Fitting a nanobody to a phage deoxycytidylate deaminase

The site on this target, a deoxycytidylate deaminase from an unclassified Caudoviricetes phage, mixes oily side chains with charged ones along a helix and a neighbouring strand. A binder has to cover the oily patches without stranding the charges and backbone groups that would otherwise be satisfied by water.

The target sequence: MLKWRKRFLRLAREVASWSKDPSTKVGCVVVDPKTKKIISLSYNGFPRNHPDDEELYKDRQYKLDNIIHAEMNSVIGNDVNGMDLYVWPFFCCSNCAKHVVQSGIKMVCSSNLTPERWIDDLNKSKSIFETSEVEYIIFKDKFLDMSEDEIEIEVIVDEGYIKPASW

The starting nanobody: QVQLQESGGGLVQAGGSLRLSCAASGTTISNAVVGWYRQAPGKEREFVAAIEFSGYTGYADSVKGRFTISRDNAKNTVYLQMNSLKPEDTAVYYCAVVEPDKSSGRSRVYWGQGTQVTVSS

Co-folded model of the target and the binder:
């Protein structure tokens, strides 16, 4: 399973580059874990039908007021119940975590690049997922670029709330 | 307006080779995720291979080592080289292109019409 988790997290990193946000680019992939079918590829951006004006992304307060997080773009309007969610570079913020739980996502994977100033919010997200029995793995970002050779979990995982069979 | 034209399918003996092509028009694949999927009769469409615009490739376990995905951005075309073909590779093969939907932070998926690959024992 780890080979597929690396692949999908790398794909989330690729998708992040589609974002027009000049400072914060987030990519999200939702996958059916049984078939490996990709349900959605999404990134952070302005709401549907918003003008595609790059100058508005440079206005920080306007951007913060109007941006939709990649996780929300992945789960709204898609049938994601029972699916896995991959997000790069950050773990879900606590607001997104509530909606991710409600959408029926069962597993969340991310890189460990969440800025230190957001650690308290990240801890809220972990608590939200654990309380609702949503599994998660926060990988060390270096995992995405490691070879397919045998890799010990302790080397590639920063934190996790996961059953042994889900590895 | 986006169109994907698959070609290169056909009948081949087990152990043989085929090269599938997917020519795209109405979009540029250099900034897209492109993949091949296949569907055998009575089965769900399954992932075969993908190539990301950075060049990273991924394969289903059943085809790894036998199939190679590549692309030619100048020709706006993606390829699937299929070697050591087996009867279980018999399916309709579909090209898929996933690109950003510039209006919403979401993506769009385009599918080709499919090309039949039949591997005789």
């Amino acid at each position: 399973m780890l080979k597929w988790r690396k692949r999908f997290l790398r794909l989330a990193r690729e998708v992040a580059s589609w974002s027009k946000d000049p400072s914060t680019k987030v990519g999200c992939v939702v996958v059916d874990p049984k078939t490996k079918k990709i349900i959605s590829l999404s990134y952070n951006g302005f709401p549907r039908n918003h003008p595609d004006d790059e100058e508005l992304y440079k206005d920080r307060q306007y951007k913060l007021d109007n941006i939709i997080h990649a996780e929300m773009n992945s789960v709204i309007g898609n049938d994601v119940n029972g699916m896995d969610l991959y997000v790069w570079p950050f773990f879900c913020c606590s607001n997104c975590a509530k909606h991710v739980v409600q959408s029926g996502i069962k597993m969340v994977c991310s890189s460990n690049l969440t800025p230190e100033r957001w650690i308290d919010d990240l801890n809220k997200s972990k608590s939200i997922f654990e309380t609702s029995e949503v599994e998660y793995i926060i990988f060390k970002d270096k995992f995405l670029d490691m070879s397919e050779d045998e890799i010990e979990i302790e080397v590639i995982v920063d934190e996790g709330y996961i059953k042994p069979a889900s590895w | 307006q986006v169109q994907l034209q698959e070609s290169g399918g056909g009948l081949v003996q087990a152990g043989g080779s085929l090269r599938l092509s997917c020519a795209a028009s109405g979009t540029t694949i250099s900034n897209a995720v492109v993949g091949w999927y296949r569907q055998a009769p009575g089965k769900e469409r399954e992932f075969v291979a993908a190539i990301e615009f950075s060049g990273y490739t991924g394969y289903a376990d059943s085809v790894k080592g036998r199939f190679t995905i590549s692309r030619d951005n100048a020709k706006n075309t993606v390829y699937l080289q299929m070697n050591s073909l087996k009867p279980e590779d018999t399916a309709v093969y579909y090209c898929a292109v996933v690109e950003p939907d510039k209006s919403s932070g979401r993506s769009r998926v385009y599918w080709g019409q499919g090309t039949q690959v039949t591997v005789s024992s």

Residues are numbered sequentially along each chain, without an antibody numbering scheme. All structures and outcomes here come from computational prediction, and real binding may differ. Each candidate is built on the best design so far and compared with it.

What does N31Y do in CDR1, where the binder's N31 makes a backbone hydrogen bond to target W18?

Result: a large predicted loss, with no reliable bound pose. The tyrosine ring may be too bulky for this spot.

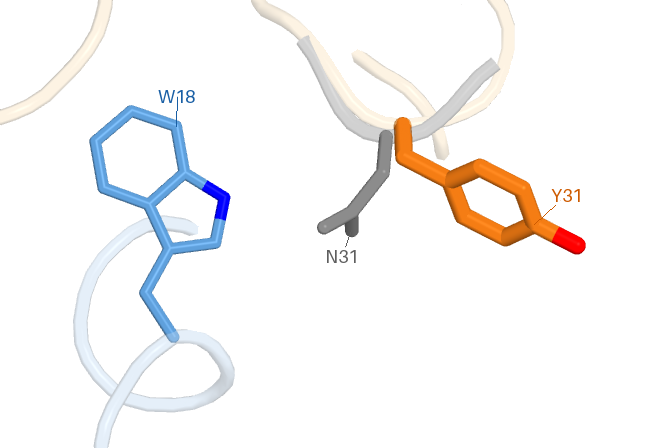
N31Y laid onto the earlier design's pose beside W18, with the old side chain gray, the new one orange and target residues blue. Dashes in these pictures mark polar contacts in a single prediction; a bond that most other predictions lack is treated as absent in the text.

How does V98I fare in CDR3, where the valine rests against target L41?

Result: predicted affinity rises, and V98I is carried forward. Isoleucine keeps L41 and also reaches target I38. Its extra carbon probably covers more of this oily patch, outweighing backbone hydrogen bonds lost elsewhere to target E14 and Y43.

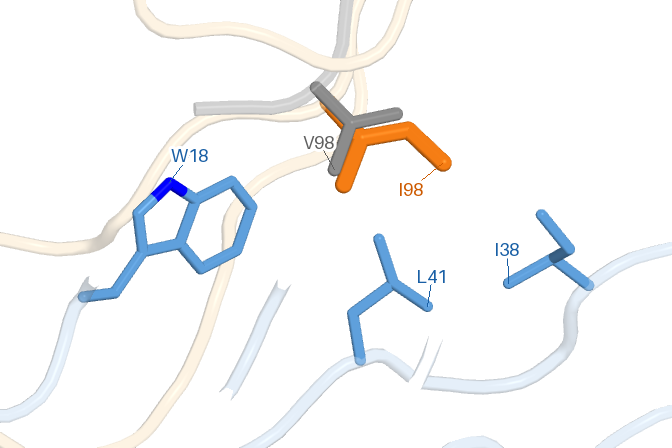
V98I with target W18, I38 and L41.

What about S54N/S103N? In CDR2, S54 hydrogen-bonds to target E14, while S103 in CDR3 touches target K20 and hydrogen-bonds to D52.

Result: the pair comes out behind in the prediction. The asparagines still touch those residues, but the hydrogen bonds are gone. Serine's short reach may suit these carboxylates better, though neither mutation can be blamed separately.

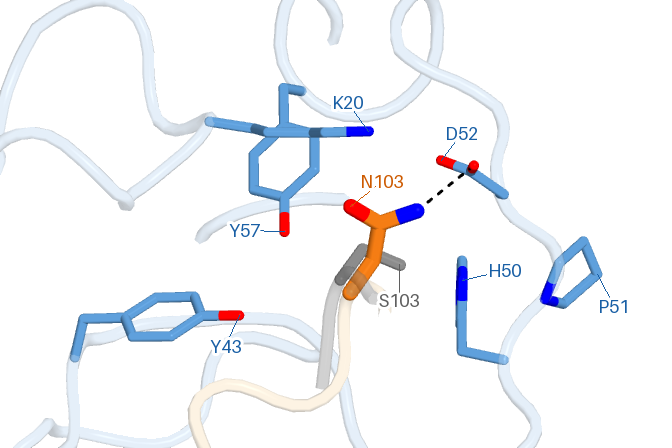
S103N with target K20, Y43, D52 and nearby residues.

What happens with G105H, at a CDR3 glycine whose backbone pairs with that of target Y43?

Result: predicted affinity falls. Histidine keeps the pairing, touches target G45 and adds hydrogen bonds to Y43 and the F46 backbone, while binder V33 loses contact with target L41. Accommodating a side chain here may cost more than the new contacts repay.

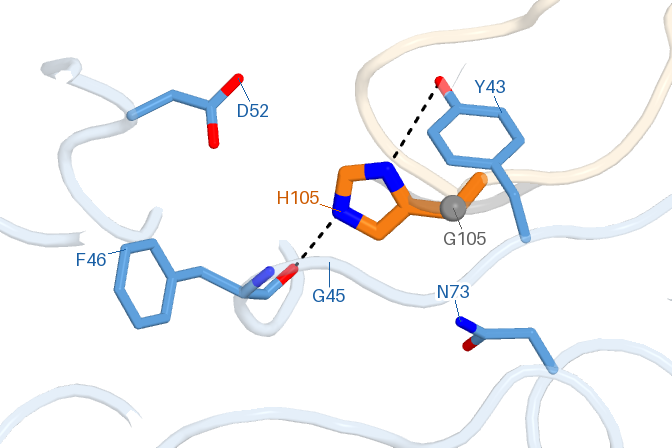
G105H with target Y43, G45 and F46.

Does S104T matter, given that the serine only grazes target Y43, F46, R48 and N73?

Result: it is predicted to bind worse. Threonine grazes the same residues, and the contacts do not explain the loss.

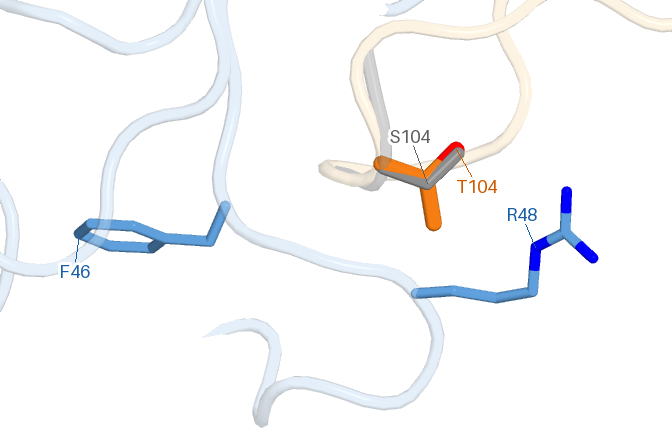
S104T with target F46 and R48.

How does G105Y do, again replacing the glycine that pairs with the target's Y43 backbone?

Result: predicted affinity decreases sharply, and the model finds no dependable pose. Together with the histidine, this suggests that the loop has little room for a ring here.

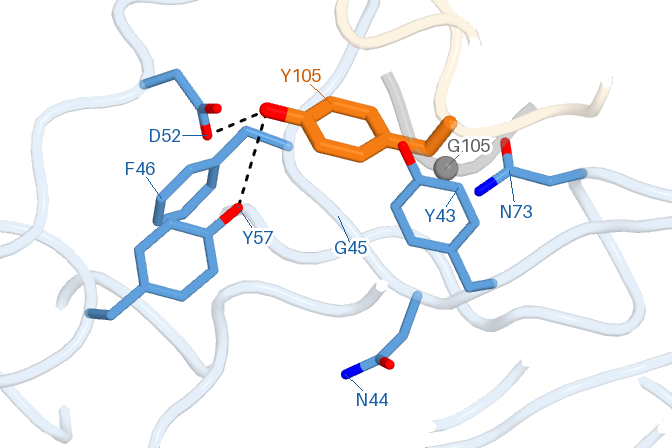
G105Y with target Y43, N44, G45, F46 and nearby residues.

What does F53Y change in CDR2, where the phenylalanine lies against target E14 and W18?

Result: a predicted loss. Tyrosine hydrogen-bonds to target S17 and, through its backbone, to E14, but it no longer rests on W18. The polar bonds appear to be a poor trade for covering the tryptophan.

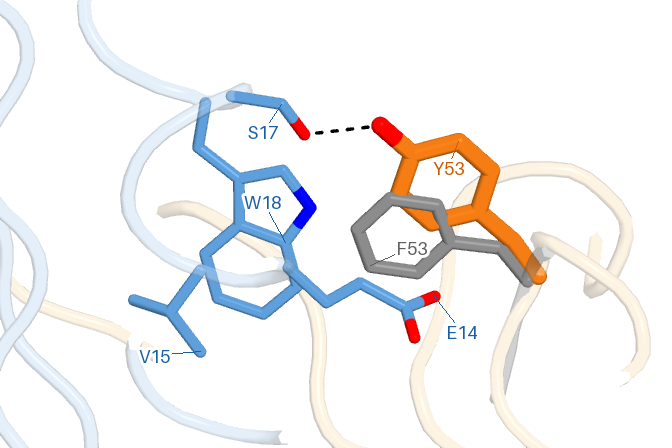
F53Y with target E14, S17 and W18.

What comes of Y56H/P100D? Y56 in CDR2 leans on target R10, and P100 in CDR3 sits against target W18 and Y43.

Result: the candidate comes out far behind in the prediction, without a trustworthy pose. Putting a charge against aromatic rings is a plausible cause, but the histidine may contribute too.

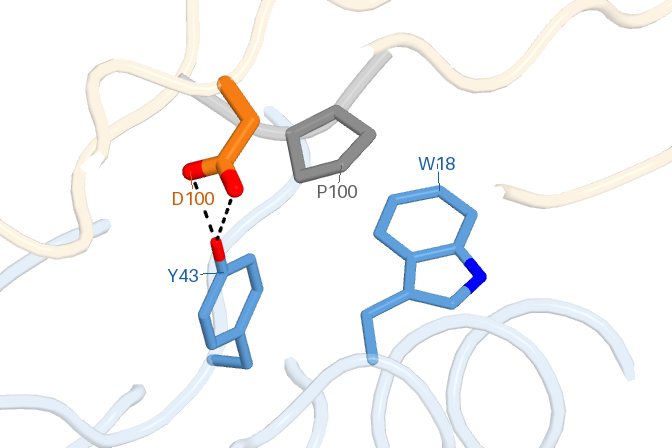
P100D with target W18 and Y43.

What about Y56R, exchanging the tyrosine on target R10 for a positive charge?

Result: predicted affinity is essentially unchanged, so the tyrosine stays. Arginine still lies against R10, hydrogen-bonds to its backbone and forms a salt bridge with target E14. Repulsion from target R10 and R13 may cancel the benefit.

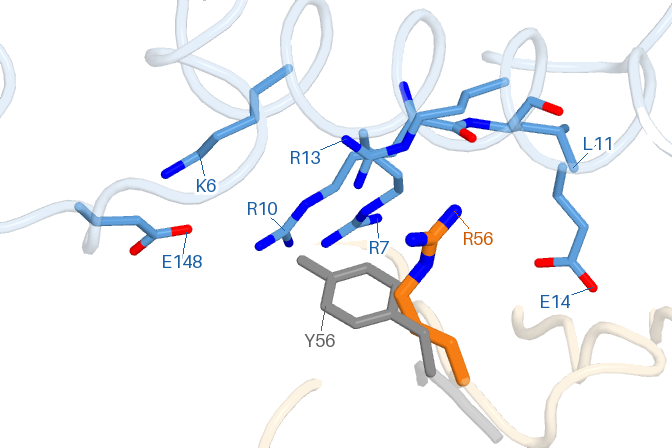
Y56R with target R10, R13, E14 and nearby residues.

How does Y59D/P100V fare? Y59 in CDR2 only brushes target W4, while P100 contacts target W18 and Y43.

Result: a large predicted loss, with no convincing pose. Valine is nonpolar but lacks the ring that constrains proline's backbone, so the loop's shape may suffer. Replacing Y59 with a charge could equally be responsible.

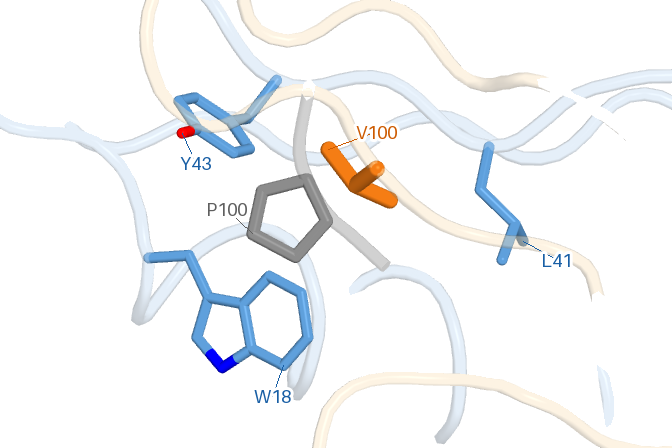
P100V with target W18, L41 and Y43.

What does I98V/S107E do? I98 touches target I38 and L41, and S107 in CDR3 sits against L41 and hydrogen-bonds to its backbone.

Result: predicted affinity falls steeply, and no reliable pose emerges. This candidate is simply the starting design with S107E, which points to the glutamate. It is probably too long and charged for this oily strand, and it cannot donate serine's side-chain hydrogen bond.

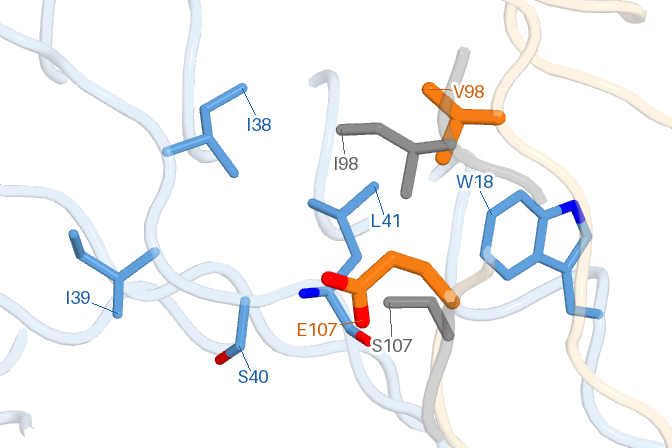
S107E and I98V with target I38, L41 and nearby residues.

And F53M/V109I? F53 lies against target E14 and W18, while V109 in CDR3 has no consistent contact with the target.

Result: predicted affinity increases, and both mutations are carried forward. Methionine keeps E14 and W18, I109 just reaches target I38, and backbone hydrogen bonds appear elsewhere to target E14, Y43 and F46. A flexible nonpolar chain may settle well against W18, but the credit cannot be divided between the mutations.

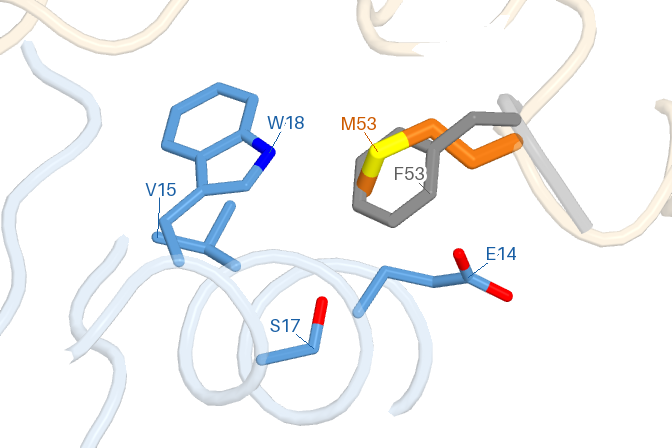
F53M with target E14, W18 and nearby residues.

What happens with G58M, at a CDR2 glycine that scarcely touches target R7?

Result: a large predicted gain, and G58M joins the best design so far. Methionine lies against target R7 and F8, probably filling space that glycine leaves empty. Binder D61 gains a salt bridge to R7 and a hydrogen bond to target W4, and binder N31 gains a backbone hydrogen bond to W18, although CDR3 gives up some backbone bonds.

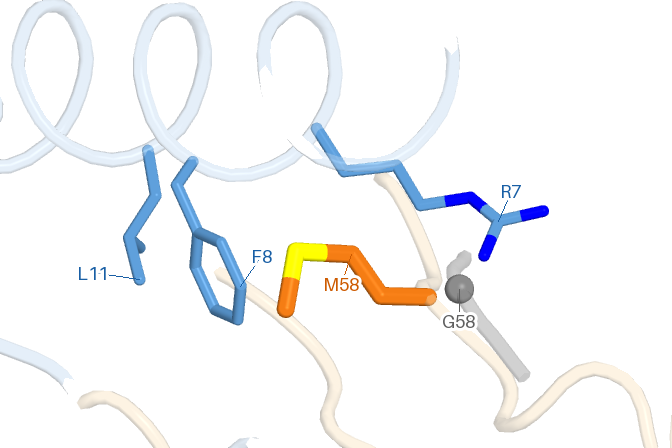
G58M with target R7, F8 and L11.

Does K102M make a difference in CDR3, where the lysine's backbone hydrogen-bonds to target Y43?

Result: the prediction is about level, and lysine stays. Methionine loses that bond and only skims target K20, Y43 and D52, suggesting that this position contributes little.

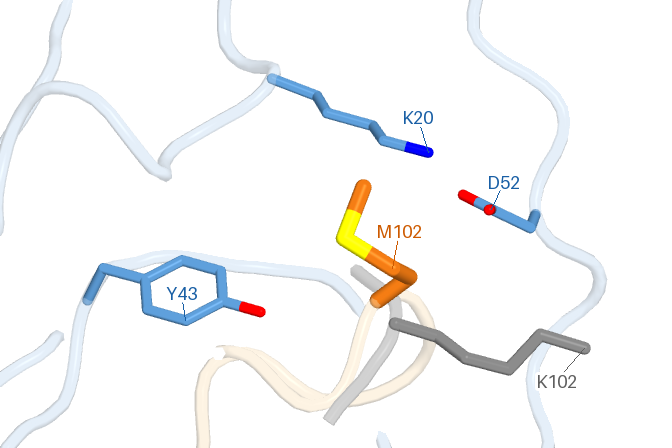
K102M with target K20, Y43 and D52.

What about S103I, replacing the serine that touches target K20 and hydrogen-bonds to D52?

Result: predicted affinity holds steady, and the mutation is not kept. Isoleucine rests on target R48 instead, while binder S104 takes over the bond to D52, which may compensate.

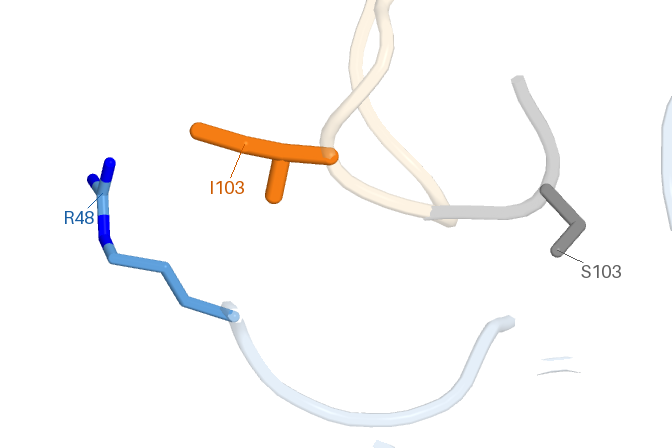
S103I with target R48, the old binder laid onto the new pose.

How does S103Y fare in place of that same serine beside target K20 and D52?

Result: it is predicted to bind about as well, and serine again stays. Tyrosine also lies against target R48, and binder S104 now hydrogen-bonds to target Y57. This part of the loop seems able to swap one set of contacts for another.

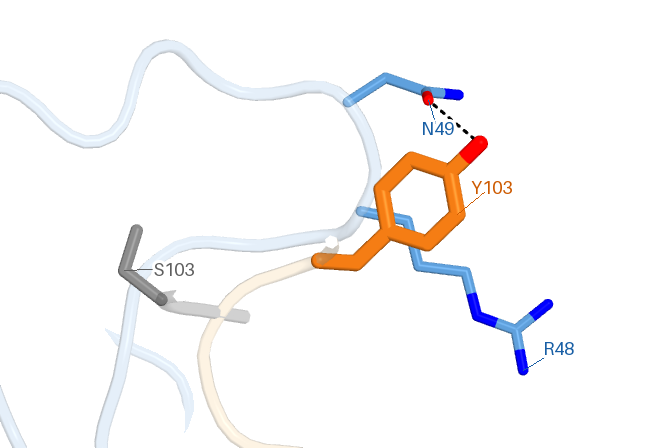
S103Y with target R48 and N49, the old binder laid onto the new pose.

What does N31H do, now that the asparagine hydrogen-bonds to target W18 through both backbone and side chain?

Result: no clear change in predicted affinity, so asparagine remains. Histidine makes only glancing contact with W18, so those bonds look dispensable. The earlier tyrosine may have suffered from its greater size, though it was tried on a different background.

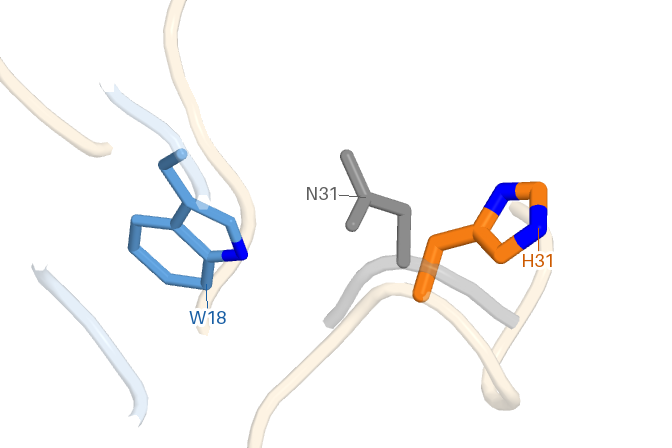
N31H with target W18.

The best design overall carries F53M/G58M/V98I/V109I. It comes out far ahead of the start in the prediction, with a confidently modelled interface.

Its sequence: QVQLQESGGGLVQAGGSLRLSCAASGTTISNAVVGWYRQAPGKEREFVAAIEMSGYTMYADSVKGRFTISRDNAKNTVYLQMNSLKPEDTAVYYCAVIEPDKSSGRSRIYWGQGTQVTVSS

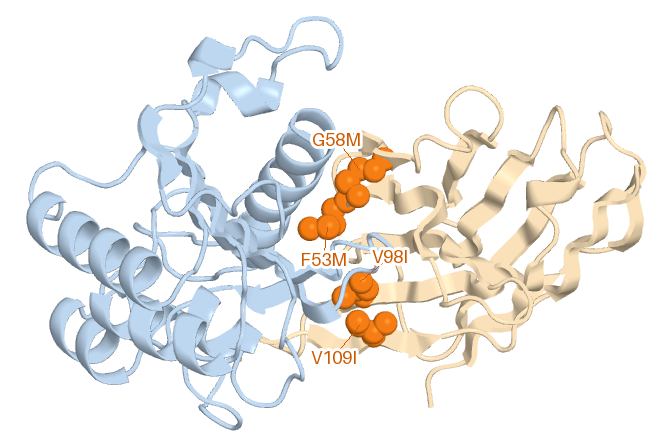
The whole final complex, with the target pale blue, the binder pale orange and side chains that differ from the start as orange spheres.

For this target, the predictions favor nonpolar side chains that fit the exposed patches: methionine at binder position 58 against target R7 and F8, and isoleucine at 98 against I38 and L41. Target W18 is covered by binder V33, M53 and P100, although support for M53 is shared with I109, and P100 was only ever changed alongside another residue.

The predictions also favor small residues where the binder meets the target's backbone, with glycine at 105 and serine at 107, and they prefer serine to threonine at 104. S54 supplies a hydrogen bond to target E14 and seems worth keeping. Positions 102 and 103 are more forgiving, and 56 accepts arginine. The changes to avoid are rings at 105, glutamate at 107, and tyrosine at 31 or 53. Extra hydrogen bonds alone do not reliably improve predicted binding here.